# Side-chain replacements in a minibinder against a Tenacibaculum HPt domain

The target is an HPt domain-containing protein from Tenacibaculum, and the sequence used here may be a single domain of it.

Target sequence: MKKLPDLSKFDEICDNDADFKNQMINILKKEFPNEQKLFYESFEAKKYKETAEIVHKLKHKVNLLNLEDGYLLASEFEKKLLNGSIELSDDFIDILTKIEQFLKKI

The site lies on the target's helices, where a hydrophobic patch is bordered by charged and polar side chains. The binder is a 79-residue minibinder that meets it mainly through its first helix.

Starting design: MTEAERENIERLIRDVSDTKSLIELIKSDIETLGKSGAPGAPAEIKEAEGALAGIKRILVRNEQKLRDAIADPAAALLQ

Predicted structure:
């Protein structure tokens, strides 16, 4: 079932340094909307190779927010896009929406 | 190699890739701030440069963990 994003991977990466963790989170909050915008622009323009490159970058943020099944789904969606398929696009967009909502709350 | 050892190595590969992605995210933030002209941008750039240095140290650590796991997969599972 769909898991919600959390910060446990950031705790691990940052060695429980709260100030460093907050710096990283603030940067993510600023930059994730930019990457998300690039995804939608390229996807709606049907530029699927460009979209796949953006999905490749976004999947690392999915994994950093501890969404391992989402990372695997994003990897498959990336492959689908490189083959000209939009299969899994709705599932991937759902993941992005959950991350957007999570980042607004924290 | 066992399945557990393979899965651990794949996880460590993802950790390295994720850390590299964070480095690129911070570099993008610095570039954006540098182009903005905003009055607070110099202070934010200084903070982001500190974060960049911190995450580069973590990348070295994660790359070493991956190298160690490739060299001795069974020992890496015990950590």

At the outset, binder Leu22, Leu25 and Ile26 cover target Ile13, Met24, Ile27 and Leu28, while binder Asp18, Ser21, Ser28 and Asp29 reach the polar border. Nothing here is measured: the structures are computed, and each effect reflects how a prediction model rates the interface. Every variant is made from, and compared with, the best design so far, called the current lead.

## 1. I58F

Binder Ile58, in helix 2, has no consistent contact with the target. With phenylalanine here, the variant scores far below the starting design, which remains the current lead. The model cannot place it reliably, so contacts offer no explanation, though the ring may crowd the binder's own helices.

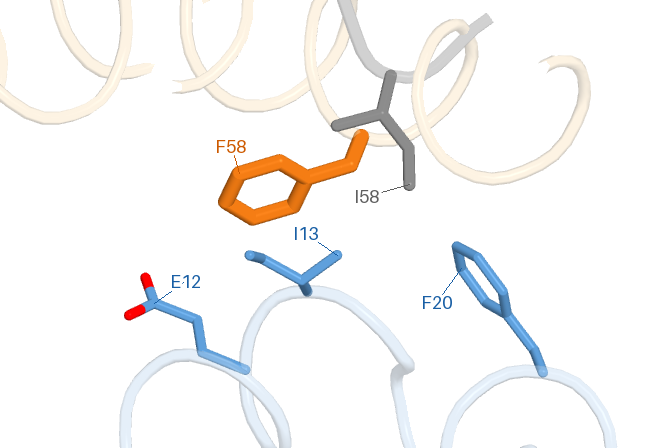
I58F near target Glu12, Ile13 and Phe20, with the old side chain in gray, the new one in orange and target residues in blue. In every panel, a dashed line is a polar contact in that particular model; the text counts only contacts that most of the models share.

## 2. S28N

In helix 1, binder Ser28 hydrogen-bonds to target Glu31. Asparagine is predicted to be neutral and is not carried forward. It only grazes that glutamate, which suggests that the hydrogen bond contributes little.

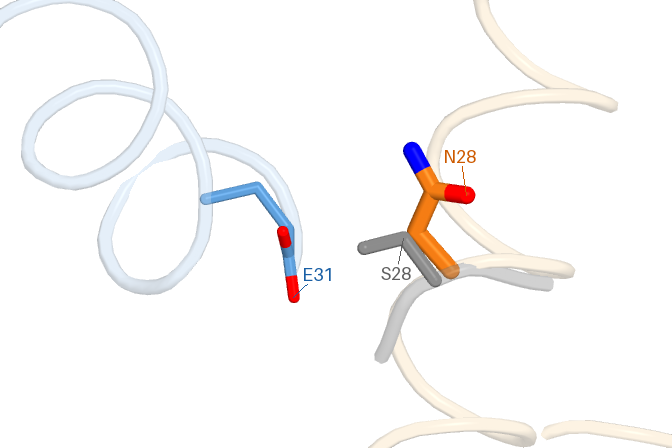
S28N beside target Glu31.

## 3. I26M

Binder Ile26 rests against target Met24, and methionine swaps its branched side chain for a longer, flexible one. The variant is a poorer predicted binder, so isoleucine stays. No dependable arrangement of the complex emerges, but since both residues are hydrophobic, shape is probably what matters.

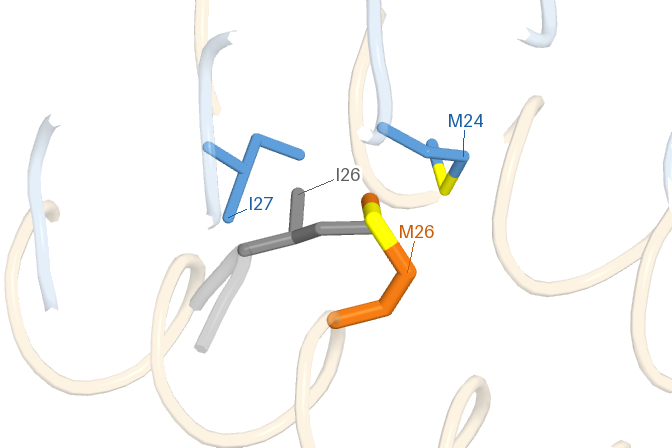
I26M with target Met24 and Ile27.

## 4. S21Y

The small Ser21 of binder helix 1 lies against target His60. Tyrosine scores about level with the current lead, and serine is retained.

The new side chain hydrogen-bonds to target Glu35 and Lys61 and lies along Lys57, His60, Lys61 and Leu64. Meanwhile, binder Asp29 shifts its packing from target Ile27 to Lys30. There is evidently room for a ring, but the cost of burying polar groups may cancel what the added contacts provide.

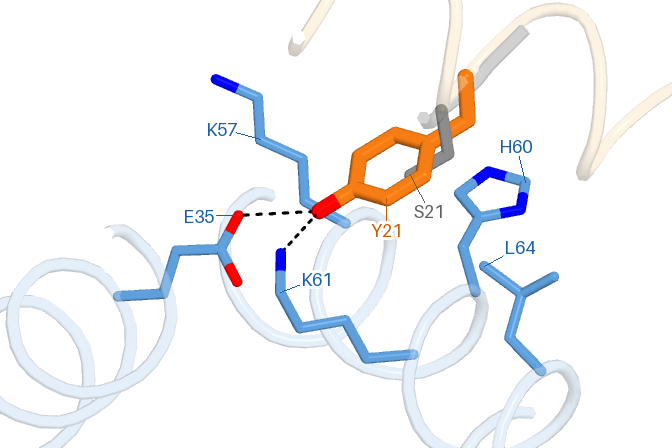
S21Y among target Glu35, Lys57, His60, Lys61 and Leu64.

## 5. R14L

Binder Arg14 sits in helix 1 without a lasting partner on the target. Leucine is predicted to be harmful and is dropped. The variant's position on the target is uncertain, and so is the cause; the arginine may help through overall charge or through interactions within the binder.

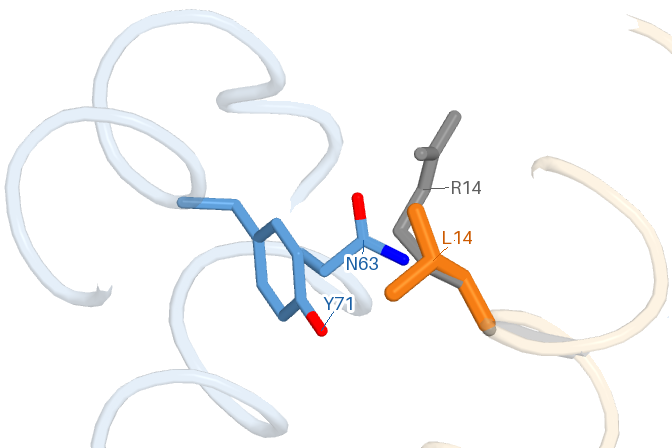
R14L, laid onto the earlier design's pose, near target Asn63 and Tyr71.

## 6. I26W

This replacement puts the largest aromatic side chain where binder Ile26 meets target Met24. It is predicted to destabilize the complex severely, and the current lead stands. The model finds no convincing way to seat the variant, plausibly because an indole cannot fit a space suited to a compact residue.

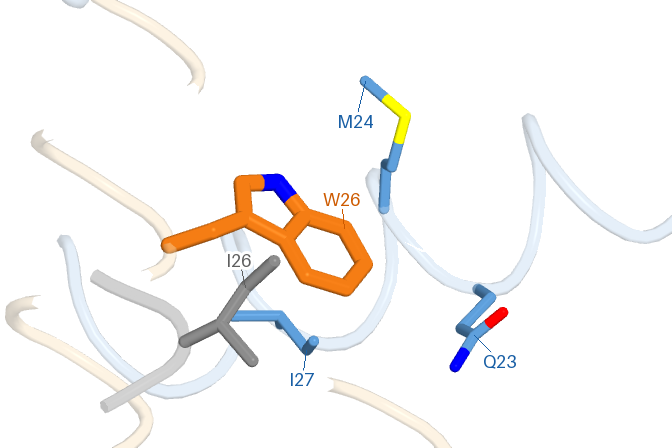
I26W with target Gln23, Met24 and Ile27.

## 7. I55W

From helix 2, binder Ile55 just brushes target Ile13 and Phe20. The tryptophan variant scores below the current lead and is set aside. Its placement is too uncertain to read contacts from, but the extra bulk may hold helix 2 away from the target or disturb the binder's fold.

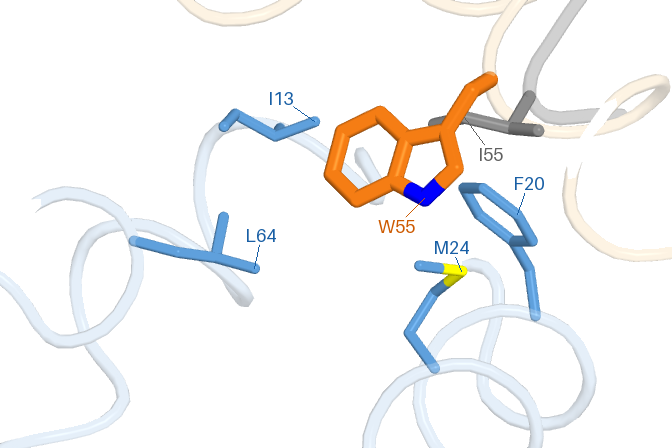
I55W with target Ile13, Phe20, Met24 and Leu64.

## 8. A51Q

Binder Ala51, also in helix 2, scarcely reaches target Phe20. Glutamine is predicted to be beneficial, and this variant becomes the current lead.

Gln51 now packs against that phenylalanine, and over in helix 1, binder Glu24 gains contact with target His60. The longer side chain probably spans a gap that a methyl group leaves open, laying its methylenes on the ring while its amide remains available to polar partners.

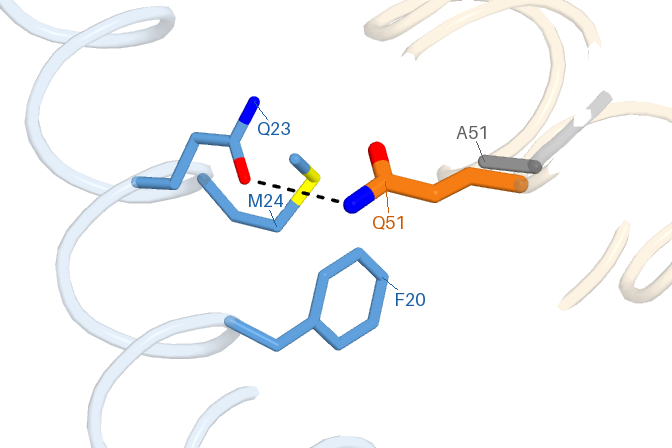
A51Q, with the old binder laid onto the new pose, beside target Phe20, Gln23 and Met24.

## 9. I55W

The same tryptophan replacement now comes in the Gln51 background, where binder Ile55 lightly touches target Phe20. It is predicted to be strongly deleterious and is not kept. Again the model settles on no clear binding mode. A loss in both backgrounds points to limited room at this position.

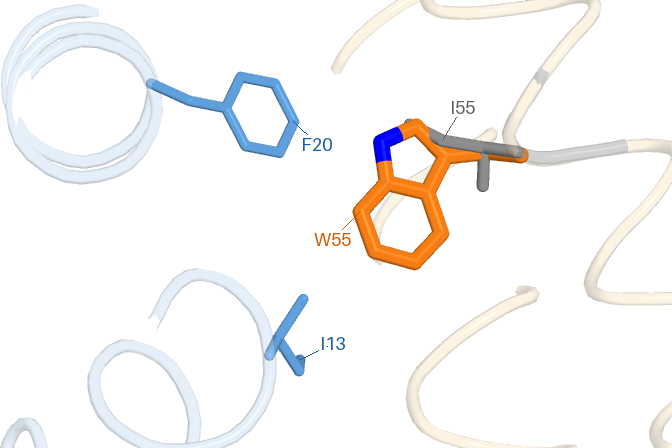
I55W, laid onto the earlier design's pose, with target Ile13 and Phe20.

## 10. I55V

Valine shortens binder Ile55, with its glancing contact on target Phe20, by a single carbon. The variant is a far better predicted binder and takes over as the current lead, carrying A51Q and I55V.

Val55 still only skims Phe20. The one new feature is that binder Asp18 comes close to target Glu12, a like-charge pairing that should not help, so the contacts do not explain the gain. A smaller side chain may let the helices settle more comfortably, which would also fit the tryptophan results.

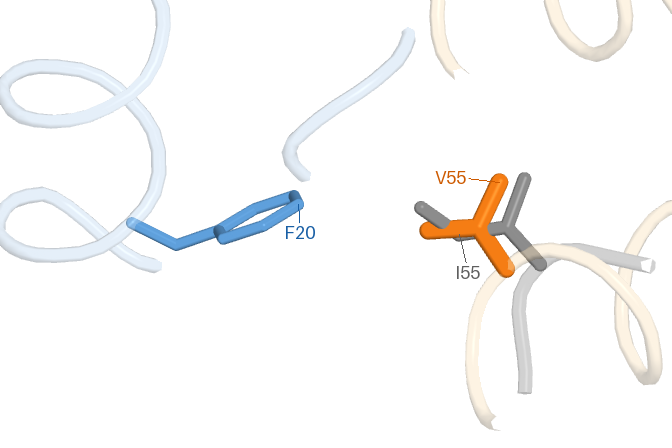
I55V next to target Phe20.

## 11. L25Y

Binder Leu25 occupies the middle of the hydrophobic patch, against target Met24, Ile27, Leu28 and Leu64. Tyrosine scores far below the current lead, so leucine stays.

The ring contacts target Phe10, Met24, Ile27, Lys61 and Leu64, and the hydroxyl hydrogen-bonds to the backbone of Met24 and Leu28. Binder Ser21 gains packing with target Asn63, but binder Asp18 loses target Ile13 and binder Leu22 loses target Met24. The larger residue seems to fit only at its neighbors' expense, while bringing a polar group into a greasy pocket.

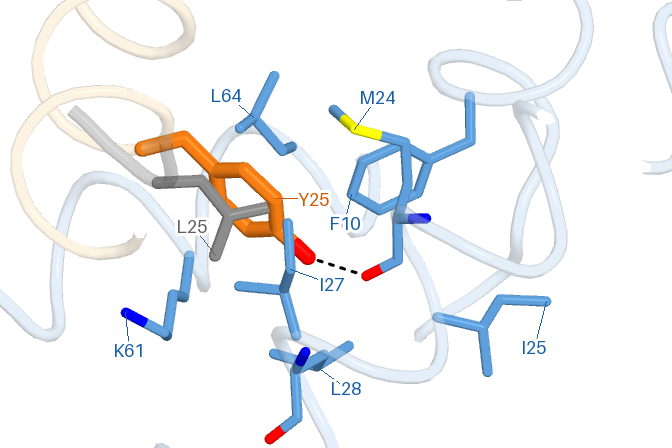
L25Y among target Phe10, Met24, Ile25, Ile27, Leu28, Lys61 and Leu64.

## 12. I26F

Here phenylalanine replaces binder Ile26, which still leans on target Met24. The change is predicted to be very harmful and is discarded.

The ring lies on target Phe20 and Ile27 instead of Met24. Binder Asp18 and Leu22 both lose their packing with target Ile13, and Leu22 also parts from target Phe20. Together with methionine and tryptophan, this suggests that longer or bulkier residues here upset the seating of helix 1.

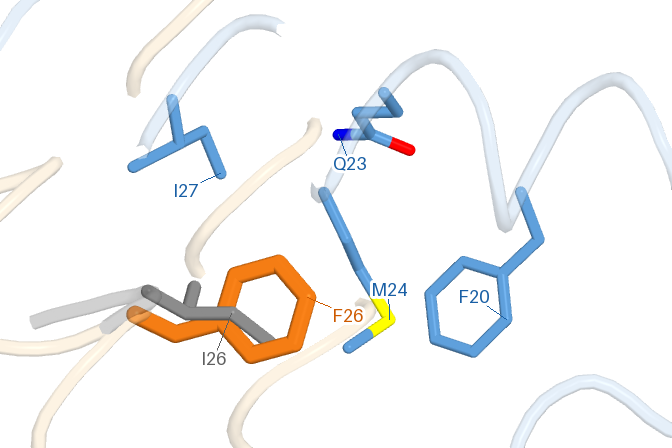
I26F with target Phe20, Gln23, Met24 and Ile27.

## 13. L25K

Lysine introduces a positive charge where binder Leu25 nestles among target Met24, Ile27, Leu28 and Leu64. The result is a much poorer predicted binder, leaving the current lead unchanged. There is no trustworthy complex to inspect, but burying a charge is the likely penalty. Like tyrosine, lysine is longer than leucine and ends in a polar group.

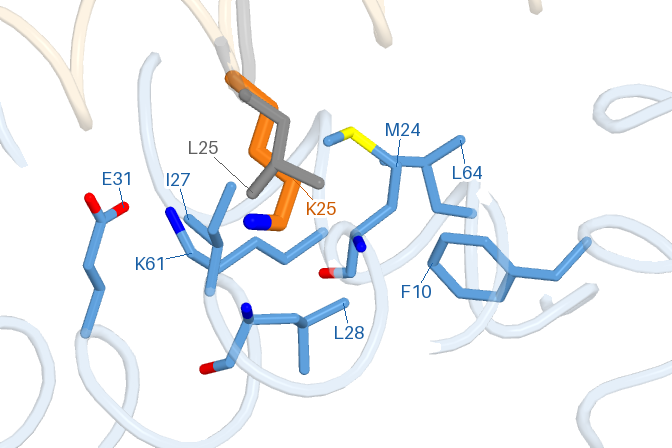
L25K, laid onto the earlier design's pose, among target Phe10, Met24, Ile27, Leu28, Glu31, Lys61 and Leu64.

## 14. E31Q and E47S

The binder's own Glu31, in helix 1, forms a salt bridge with target Lys57, while binder Glu47, in helix 2, makes marginal contact with target Gln23. Replacing both is predicted to destabilize the complex greatly, and neither change is kept.

The binder shifts on the target, and neither Gln31 nor Ser47 holds a persistent contact. The lost salt bridge is a plausible cause, but the pair also removes two negative charges, and the effects of the two replacements cannot be separated.

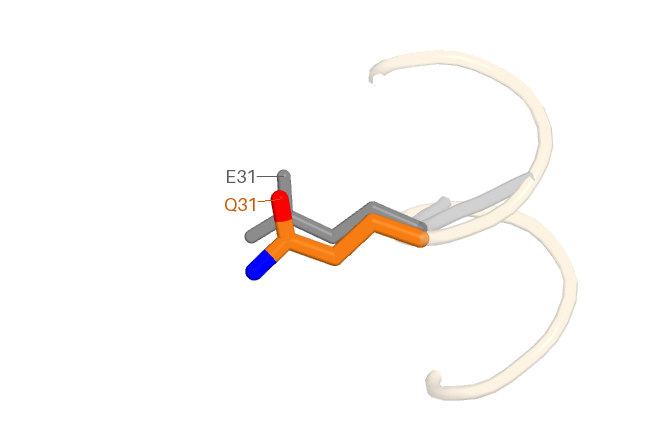
E31Q, with the old binder laid onto the new pose and no target residue close enough to be drawn.

## 15. D29E

Binder Asp29 lies on target Ile27, forms a salt bridge with Lys30, and makes a backbone hydrogen bond with target Glu31, whose like charge is nearby. Glutamate is predicted to be harmless but no improvement, so it is not adopted. It reproduces all these interactions, presumably leaving attraction and repulsion in the same balance.

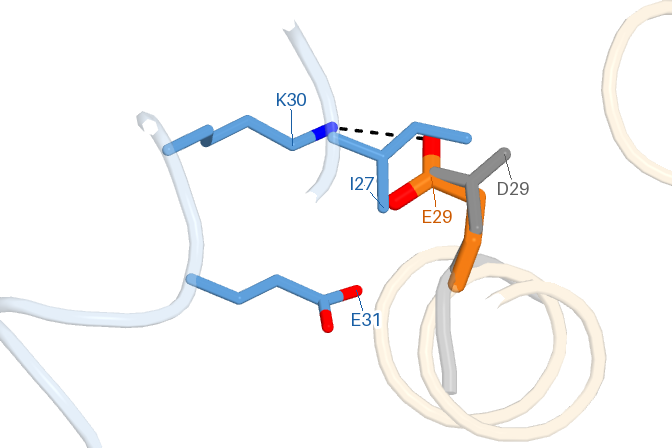
D29E with target Ile27, Lys30 and Glu31.

## 16. D15L and D29Y

Two aspartates of binder helix 1 change together: Asp15, which has no regular target contact, and Asp29, beside target Ile27, Lys30 and Glu31. The variant scores above the current lead, and both replacements are carried forward.

Leu15 packs against target Glu12 and Ile13, while Tyr29 gives up the salt bridge and lies across target Ile27, Lys30 and Glu31. Binder Arg11 gains a salt bridge with target Glu12. Binder Leu22 trades target Phe20 for Leu64, binder Leu25 trades target Met24 for Glu31, and binder Ser28 loses its hydrogen bond to that glutamate. Each replacement puts packing surface in place of a negative charge near a target glutamate, which may explain the gain, but neither can be credited alone.

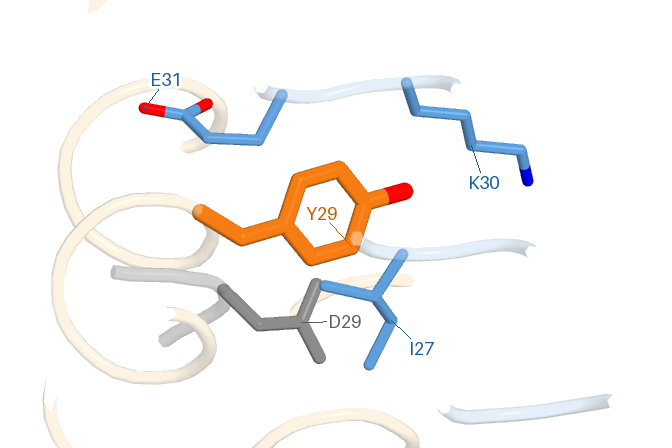
D29Y with target Ile27, Lys30 and Glu31.

## The best design

The best design of the series combines D15L, D29Y, A51Q and I55V. It is a far better predicted binder than the starting design, and its interface is modelled with confidence.

Final sequence: MTEAERENIERLIRLVSDTKSLIELIKSYIETLGKSGAPGAPAEIKEAEGQLAGVKRILVRNEQKLRDAIADPAAALLQ

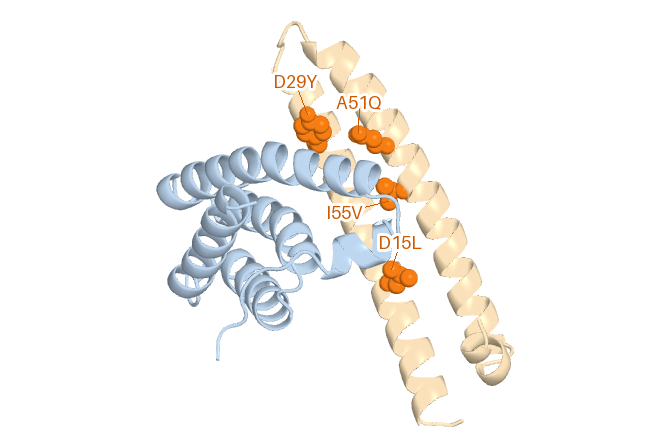
The whole final complex, with the target in pale blue, the binder in pale orange and the side chains that differ from the start as orange spheres.

## What this target wants from a binder

The predictions favor a compact aliphatic center on helix 1, with binder Leu22, Leu25 and Ile26 covering target Ile13, Met24, Ile27, Leu28 and Leu64. They disfavor long, polar-tipped residues at position 25, and methionine or aromatics at 26. Flanking this center, leucine at 15 and tyrosine at 29 are favored as a pair.

On helix 2, binder Gln51, Val55 and Ile58 gather around target Phe20. Position 51 benefits from glutamine's reach, which in the final model also brings packing with target Met24 and a hydrogen bond to Gln23. Position 55 does best with the small, branched valine, and tryptophan there or phenylalanine at 58 is best avoided.

At the border, the favored design pairs binder Arg11 with target Glu12, binder Asp18 with target Lys9 and Asn63, and binder Glu31 with target Lys57. Binder Ser21 hydrogen-bonds to target His60 and Asn63, and binder Thr32 to target Glu31 and Asn34. Tyrosine at 21 and asparagine at 28 are tolerated without benefit. The predictions also favor keeping binder Arg14 and the Glu31 and Glu47 pair. Across the series, extra contacts alone do not make a better predicted binder, particularly when they cost the packing of neighboring residues.